Scientist: The target is the protein GrpE from Streptococcus urinalis.

Target sequence: MSKKENEKVTPEEVVEEMATEEKTEEVIQEETTERSELEMANERAEEFENKYLRAHAEMQNIQRRANEERQNLQKYRSQDLGKAILPSLDNLERALAVEGLTDDVKKGLEMTQESLIAALKAEGIEEIPADGEFDHNLHMAIQTMPADEDHPADSIAQVFQKGYKLHERILRPAMVVVYN

Starting minibinder: DLRGFLKLIRIQKKMMKQHVKNMKKQIKDSELEGEELKKMINQNLVIYYLMMFIFDLMKAGFLFLLKQSDDDDTEELEEEEEEIVKEDDDDDN

A model of the two together, with the target as the first chain:
Amino acid sequence: MSKKENEKVTPEEVVEEMATEEKTEEVIQEETTERSELEMANERAEEFENKYLRAHAEMQNIQRRANEERQNLQKYRSQDLGKAILPSLDNLERALAVEGLTDDVKKGLEMTQESLIAALKAEGIEEIPADGEFDHNLHMAIQTMPADEDHPADSIAQVFQKGYKLHERILRPAMVVVYN
Amino acid sequence: DLRGFLKLIRIQKKMMKQHVKNMKKQIKDSELEGEELKKMINQNLVIYYLMMFIFDLMKAGFLFLLKQSDDDDTEELEEEEEEIVKEDDDDDN
Repeated sequence: MSKKENEKVTPEEVVEEMATEEKTEEVIQEETTERSELEMANERAEEFENKYLRAHAEMQNIQRRANEERQNLQKYRSQDLGKAILPSLDNLERALAVEGLTDDVKKGLEMTQESLIAALKAEGIEEIPADGEFDHNLHMAIQTMPADEDHPADSIAQVFQKGYKLHERILRPAMVVVYN
Repeated sequence: DLRGFLKLIRIQKKMMKQHVKNMKKQIKDSELEGEELKKMINQNLVIYYLMMFIFDLMKAGFLFLLKQSDDDDTEELEEEEEEIVKEDDDDDN
């Protein structure tokens, strides 16, 4: 039993200690490797989730913009035709302004004008108001007249040509004479 | 039938030119003066403005239909319409 008296530092204790150390090192290395692979997989999953969420949000923004554009196209569908009809309204107004019209002719022209205005209004096209102050967004000043006590500066004196709008869009500004 | 429509536009333009010629002849040959001359001129102006009203509506309608057409001739038809609109009346002879 001399080996056992040396066995407080025996081959079995050394082997067990070496085996324990080797197992501990192997277990640590295996756990570290598994945690590293799990961490890498979780990071990749998080990256894909973030890419998906960004792509999904971008798709929602594209859909929202497409819906807004579609609504605008529908809202303004009459813009080109309405704008092209405005010269005809001008000529009809010129005809009505001629002196000496018979009552029958004047009534017929007025009924035609009212019908055309009603059709334009049904499509959302309305006359721009020109009975107050000049508005650079709505009116175009083509001539000025001197202001006085009864006619304040920057007020509209006369409408030379009527303007028209389609909802918020100006098809044609009103051409006016402004006191200045 | 866009070509048929364009023919109607051309006819309307010719009628407008003829009306101007007829009005100038009436004024030249007229012995009317003062208020009766003014009434004759005004009646002819009303007719002219109505012809222009119709012409501008026809132009607007033609261009609207042309824009929706898939015909191969659309560019040629648009150029022809522009030529009709730009024709001058040279009836001083």

Colleague: All structures and binding effects here are computed predictions, not measurements.

Scientist: Does swapping the binder's lysine 59 to arginine and phenylalanine 64 to tyrosine push affinity up or down?

Colleague: Neither direction, the predictions suggest. Position 59 has no lasting target contact with either side chain. Tyr64 rests against the target's Leu81 as Phe64 does, so the added hydroxyl seems to offer little. The binder's Ala60 gains contact with target Ile85, but the starting design remains our reference.

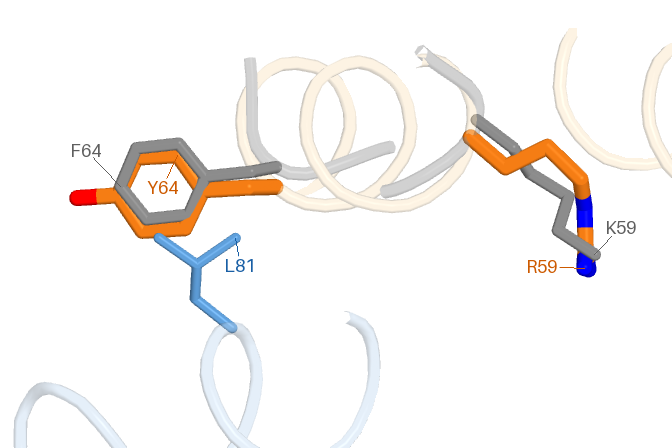
Lysine 59 to arginine and phenylalanine 64 to tyrosine, with target Leu81; old side chains are gray, new ones orange and target residues blue. Each close-up shows one of several predicted models, with close polar atoms joined by dashes; the discussion ignores those that don't recur across predictions.

Scientist: Will the target be bound less tightly after leucine 37 to lysine and methionine 40 to leucine?

Colleague: No, more tightly, by prediction, and this becomes the reference. Both positions lie in the binder's second helix, and neither holds a target contact before or after. Binder Ala60 picks up target Ile85, but it does so in the previous step without benefit, so the contacts don't explain the gain.

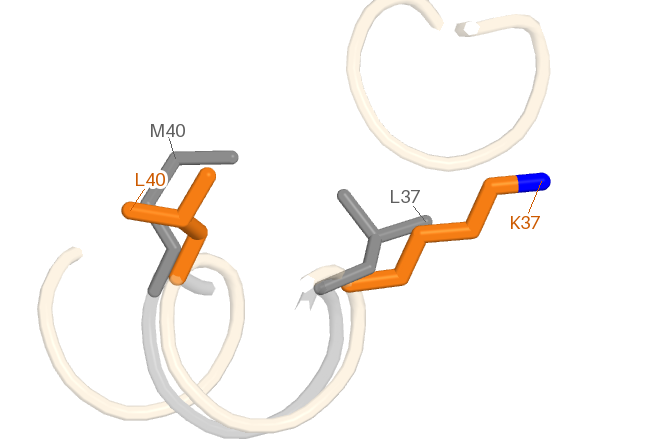
Leucine 37 to lysine and methionine 40 to leucine, with no target residue close enough to draw.

Scientist: Is the version with alanine 60 to glutamate and lysine 86 to alanine a better binder than the reference?

Colleague: No, it's predicted to be far poorer. Ala60, in the second helix, sits against the target's Ala84 and Ile85, while Lys86 is a loop residue with no regular partner. The variant can't be placed reliably on the target. A larger, charged side chain probably suits that hydrophobic patch badly, though the swaps aren't separated.

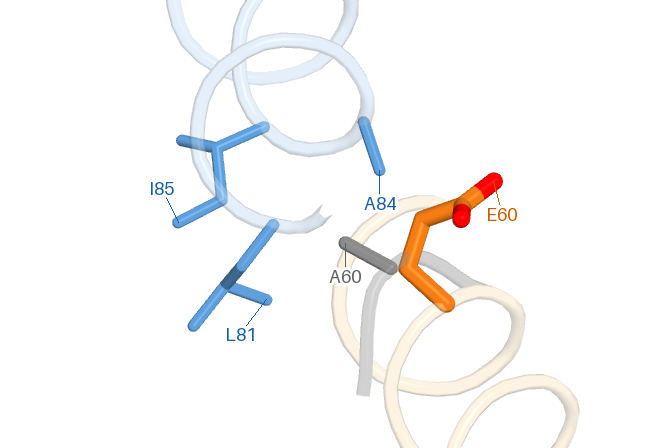
Alanine 60 to glutamate, with target Leu81, Ala84 and Ile85.

Scientist: Is the binder improved by phenylalanine 53 to methionine and alanine 60 to leucine?

Colleague: It appears not; predicted binding worsens sharply, and no convincing bound arrangement emerges. Phe53, also in the second helix, nestles against target Ser88, Leu92 and Thr112, and its backbone hydrogen-bonds to Ser88. Both replacements are hydrophobic, so shape may be the trouble: methionine lacks the flat ring, and leucine could crowd alanine's space.

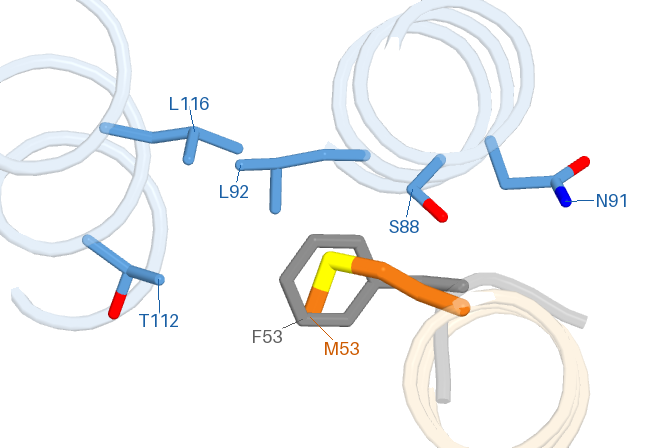
Phenylalanine 53 to methionine, with target Ser88, Asn91, Leu92, Thr112 and Leu116.

Scientist: Which way does affinity move with phenylalanine 53 to asparagine and lysine 67 to tyrosine?

Colleague: Down, a long way, in the prediction, and the binder's placement becomes uncertain. Small, polar asparagine is unlikely to replace a ring against target Leu92. Lys67 only grazes target Asp80 in the reference, but tyrosine removes a complementary charge there, so either swap could contribute.

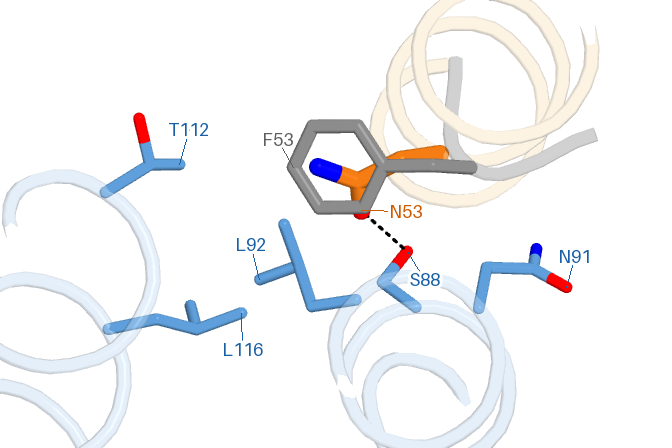
Phenylalanine 53 to asparagine, with target Ser88, Leu92 and Thr112.

Scientist: Does the grip loosen after phenylalanine 53 to tyrosine and phenylalanine 64 to tryptophan?

Colleague: Yes, it's expected to loosen greatly. Yet Tyr53 keeps the backbone hydrogen bond and the packing with target Ser88, Leu92 and Thr112, and Trp64 still meets target Leu81. The contacts don't account for the loss. Burying a hydroxyl or fitting a larger ring might be costly.

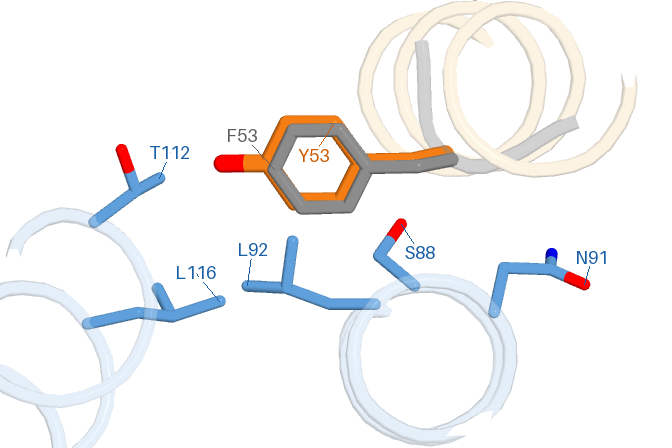
Phenylalanine 53 to tyrosine, with target Ser88, Leu92 and Thr112.

Scientist: Do phenylalanine 64 to tyrosine and lysine 86 to alanine make a better binder than the reference?

Colleague: No, a much poorer one, as modelled. Tyr64 stays against target Leu81, and loop position 86 has no stable contact either way. The same tyrosine is tolerated in the first step, and nothing in the contacts explains the difference.

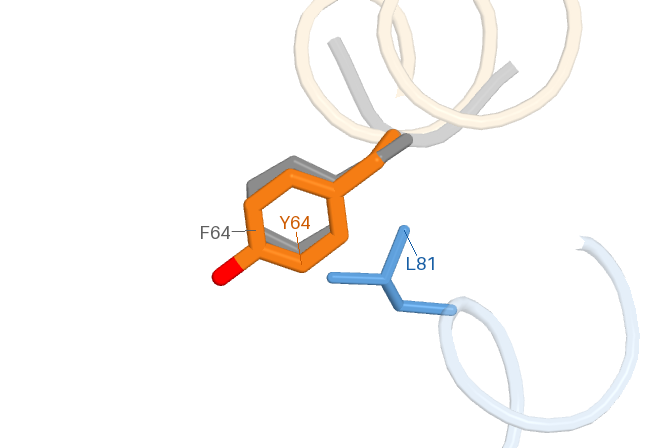
Phenylalanine 64 to tyrosine, with target Leu81.

Scientist: Is the design helped by phenylalanine 53 to asparagine and isoleucine 84 to methionine?

Colleague: It appears not; computed binding falls steeply, with no trustworthy bound structure. The binder's Ile84 is a loop residue without a consistent target partner in this reference. Losing the Phe53 ring from target Leu92 and Thr112 is therefore the likelier cause.

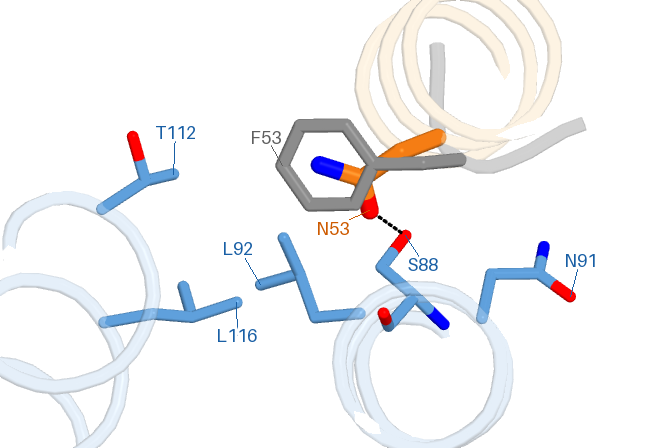
Phenylalanine 53 to asparagine, among target Ser88, Asn91, Leu92, Thr112 and Leu116.

Scientist: What about tyrosine 49 to histidine with phenylalanine 53 to asparagine: affinity up or down?

Colleague: Far down, by prediction. Tyr49 lies one helical turn from Phe53 and covers the target's Arg94, Ala95 and Val98. This step shrinks both aromatic side chains, plausibly removing much of the helix's nonpolar contact surface. The variant's position is too uncertain to assign new contacts.

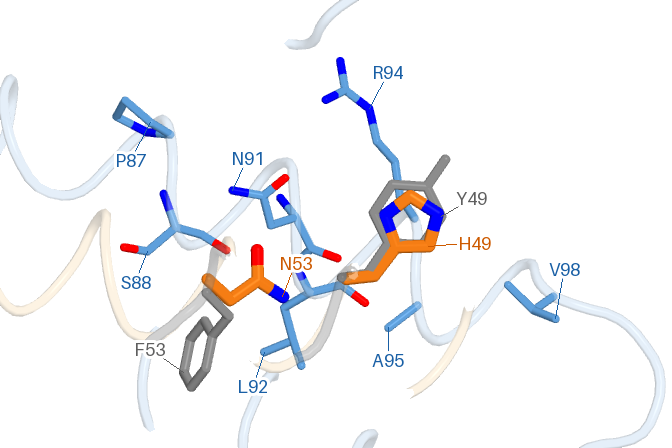
Tyrosine 49 to histidine and phenylalanine 53 to asparagine, laid onto the reference's pose, with target Ser88, Leu92, Arg94, Ala95 and Val98.

Scientist: Will the target be held less tightly after alanine 60 to glycine and lysine 67 to histidine?

Colleague: Yes, much less tightly, in the model. Where Ala60 fits against target Ala84 and Ile85, Gly60 only brushes Leu81 and Ala84. His67, like the lysine, hardly reaches target Asp80. Glycine gives up a methyl group and tends to destabilize helices, which may explain the loss, though histidine could share the blame.

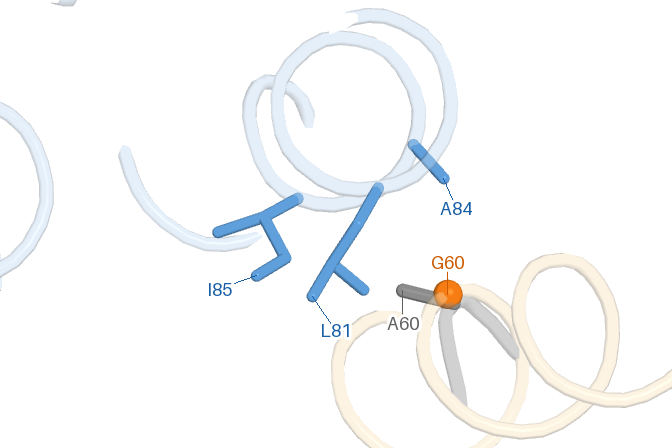
Alanine 60 to glycine, with target Leu81, Ala84 and Ile85.

Scientist: Does the version with aspartate 56 to tyrosine and phenylalanine 64 to tyrosine outdo the reference?

Colleague: No, they're predicted to be on par, so the reference stays. Asp56, in the second helix, lies against target Pro87 and Ser88 and hydrogen-bonds to Asn91. Tyr56 keeps the packing but loses the bond, while Tyr64 still meets target Leu81. That bond may be dispensable, or the ring may compensate for it.

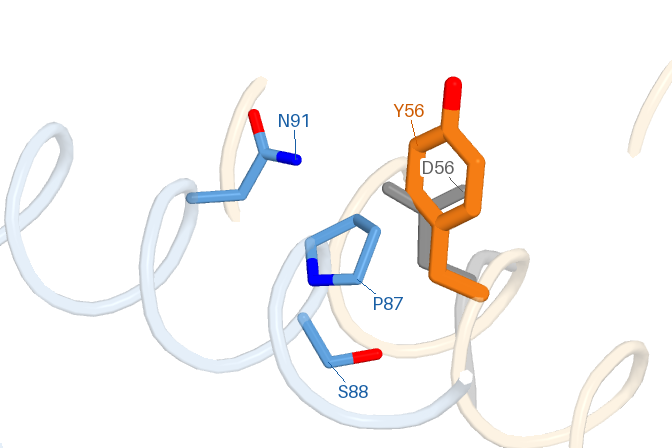
Aspartate 56 to tyrosine, with target Pro87, Ser88 and Asn91.

Scientist: Is the binder improved by tyrosine 49 to histidine and lysine 86 to glutamine?

Colleague: It appears not; modelled binding is far weaker. His49 retains target Arg94 and Ala95 but no longer reaches Val98, and position 86 stays unengaged. The smaller, more polar ring probably covers this patch less well, though the loop swap can't be ruled out.

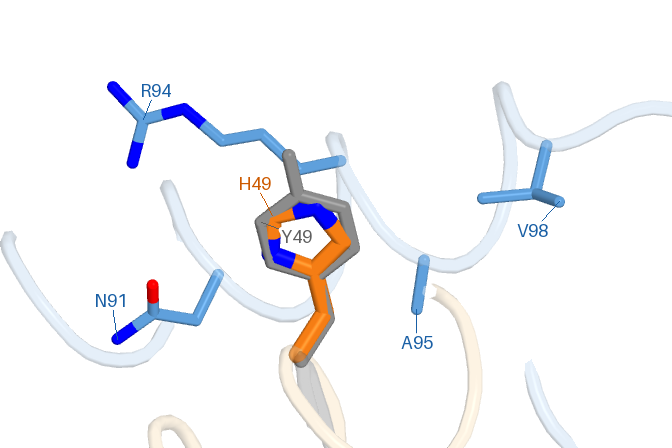
Tyrosine 49 to histidine, with target Asn91, Arg94, Ala95 and Val98.

Scientist: Do valine 85 to glutamine and lysine 86 to alanine raise or lower affinity?

Colleague: Neither, according to the prediction, and the reference is unchanged. These loop positions make no persistent target contact before or after. Ala86 is tolerated here, so it seems insufficient alone to explain the earlier losses it accompanies.

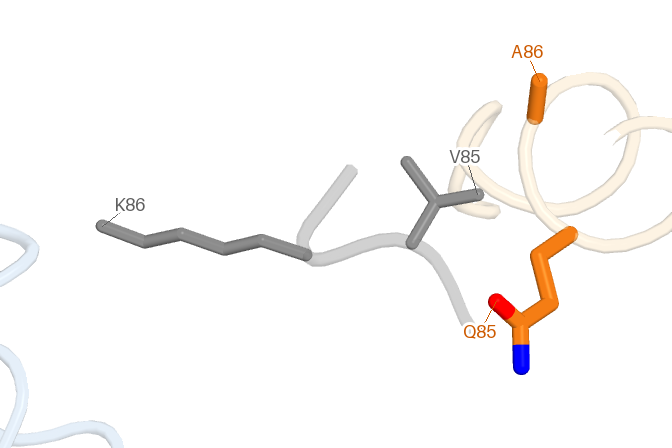
Valine 85 to glutamine and lysine 86 to alanine, with the old binder laid onto the new pose and no target residue near enough to draw.

Scientist: Is binding looser after phenylalanine 53 to leucine and isoleucine 84 to asparagine?

Colleague: Yes, it's predicted to be much looser, and no dependable placement is found. Leucine keeps the hydrophobic character of Phe53 but may not match its broad face against target Ser88, Leu92 and Thr112. The swap at binder Ile84 removes no established contact, though it could matter indirectly.

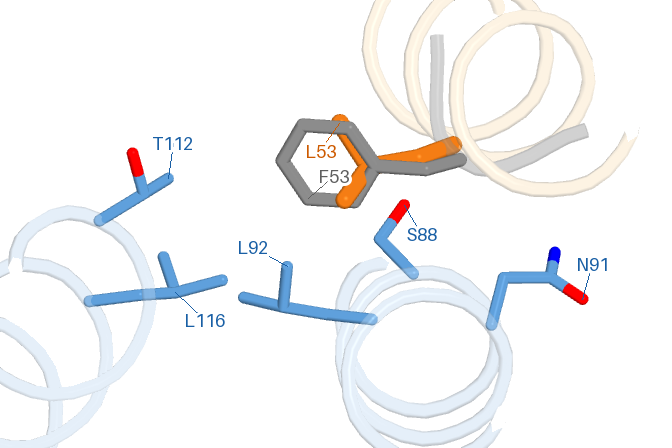
Phenylalanine 53 to leucine, with target Ser88, Leu92 and Thr112.

Scientist: Is the version with aspartate 56 to asparagine and lysine 59 to arginine better than the reference?

Colleague: Yes, it's predicted to be the better binder, and it becomes the reference. Asn56 keeps the packing with target Pro87 and Ser88 and the hydrogen bond to Asn91, while Arg59, like the lysine, has no settled partner. Elsewhere, binder Leu45 gains target Val98, the Phe53 backbone bonds to target Asn91, and binder Ile84 reaches target Phe160. A neutral amide may be easier to bury than a carboxylate, but neither swap appears alone.

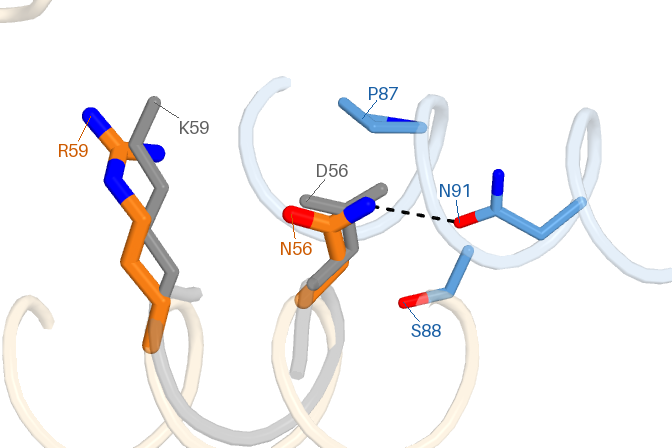
Aspartate 56 to asparagine and lysine 59 to arginine, with target Pro87, Ser88 and Asn91.

Scientist: Is that design improved by lysine 14 to glutamine and phenylalanine 64 to tyrosine?

Colleague: It appears not; expected binding drops heavily. Position 14, in the first helix, engages the target with neither side chain, and Tyr64 remains on target Leu81. However, the contacts just gained by binder Leu45, Phe53 and Ile84 disappear. That suggests a shift in how the binder sits, without showing which swap causes it.

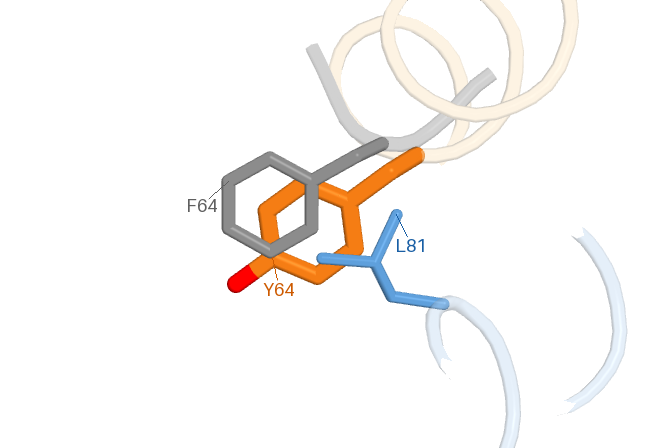
Phenylalanine 64 to tyrosine, beside target Leu81.

Scientist: Does affinity go up or down with leucine 45 to phenylalanine and tyrosine 49 to arginine?

Colleague: Down by a wide margin, as computed, leaving no credible bound arrangement. Both original residues lean on target Val98, and Tyr49 also covers target Arg94 and Ala95. Arginine would put a positive charge beside Arg94, and phenylalanine might crowd Val98. Either could be responsible.

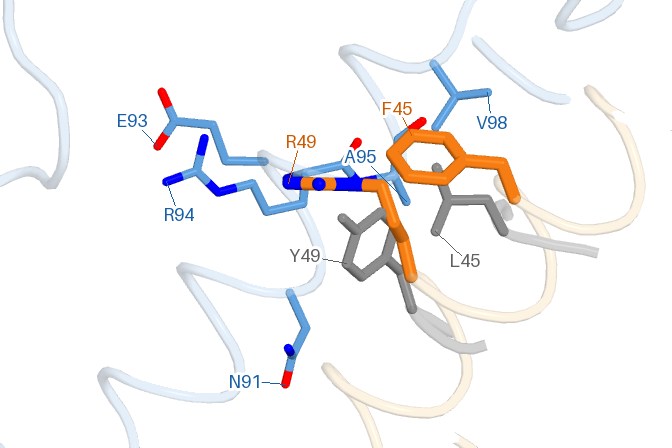
Leucine 45 to phenylalanine and tyrosine 49 to arginine, laid onto the reference's pose, with target Arg94, Ala95 and Val98.

Scientist: Will the target be bound less tightly after leucine 57 to phenylalanine and glutamate 87 to glutamine?

Colleague: No, about equally tightly, by prediction, so neither swap is kept. Phe57, in the second helix, preserves leucine's packing and backbone hydrogen bond with target Ser88, suggesting there is room for a ring. In the loop, Gln87 gains a contact with target Val98 that glutamate lacks, without evident benefit.

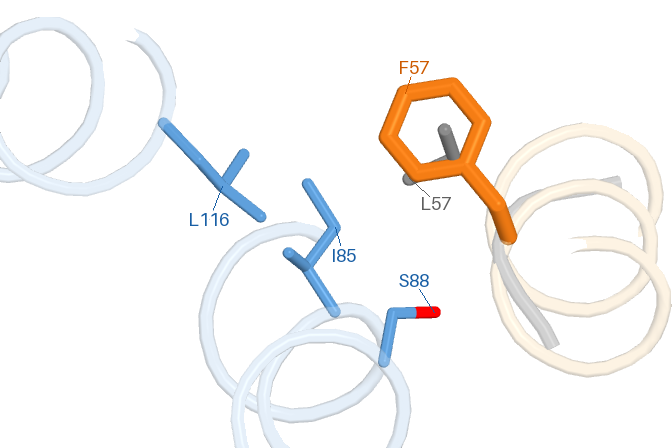
Leucine 57 to phenylalanine, with target Ile85, Ser88 and Leu116.

Scientist: Which design is best overall?

Colleague: The one carrying leucine 37 to lysine, methionine 40 to leucine, aspartate 56 to asparagine and lysine 59 to arginine. It's predicted to bind far better than the start, with a confidently modelled interface.

Final sequence: DLRGFLKLIRIQKKMMKQHVKNMKKQIKDSELEGEEKKKLINQNLVIYYLMMFIFNLMRAGFLFLLKQSDDDDTEELEEEEEEIVKEDDDDDN

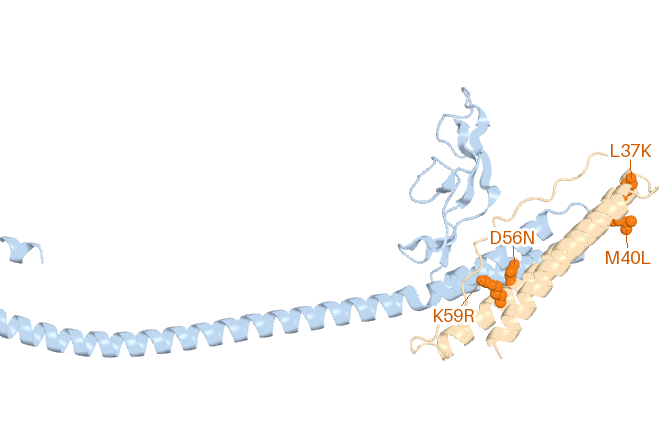
The whole final complex, with the target pale blue, the binder pale orange and side chains that differ from the start as orange spheres.

Scientist: What does this target want from a binder?

Colleague: The predictions favor a helix with a largely hydrophobic face and polar partners along its edges. At its center, they favor Phe53 against target Ser88 and Leu92, Tyr49 across target Arg94, Ala95 and Val98, and small Ala60 against target Ala84 and Ile85. Binder Leu45, Val46 and Leu50 extend that face over target Val98, Leu101 and Leu109. Binder Phe64 covers target Leu81, and the loop's Ile84 meets target Phe160.

Toward the ends, binder Lys38 and Lys67 form salt bridges with target Glu99 and Asp80, respectively, and binder Asn42 hydrogen-bonds to the Glu99 backbone. Opposite target Asn91, neutral Asn56 is favored, at least alongside Arg59. Binder positions 56 and 57 also accept aromatic rings without clear gain, while tyrosine at 64 features in both ties and large losses.

The predictions argue against replacing Phe53, even with tyrosine, against histidine or arginine at 49, and against enlarging or shrinking Ala60. Every such variant fares far worse, though each carries a second swap, so the case rests on the recurring pattern.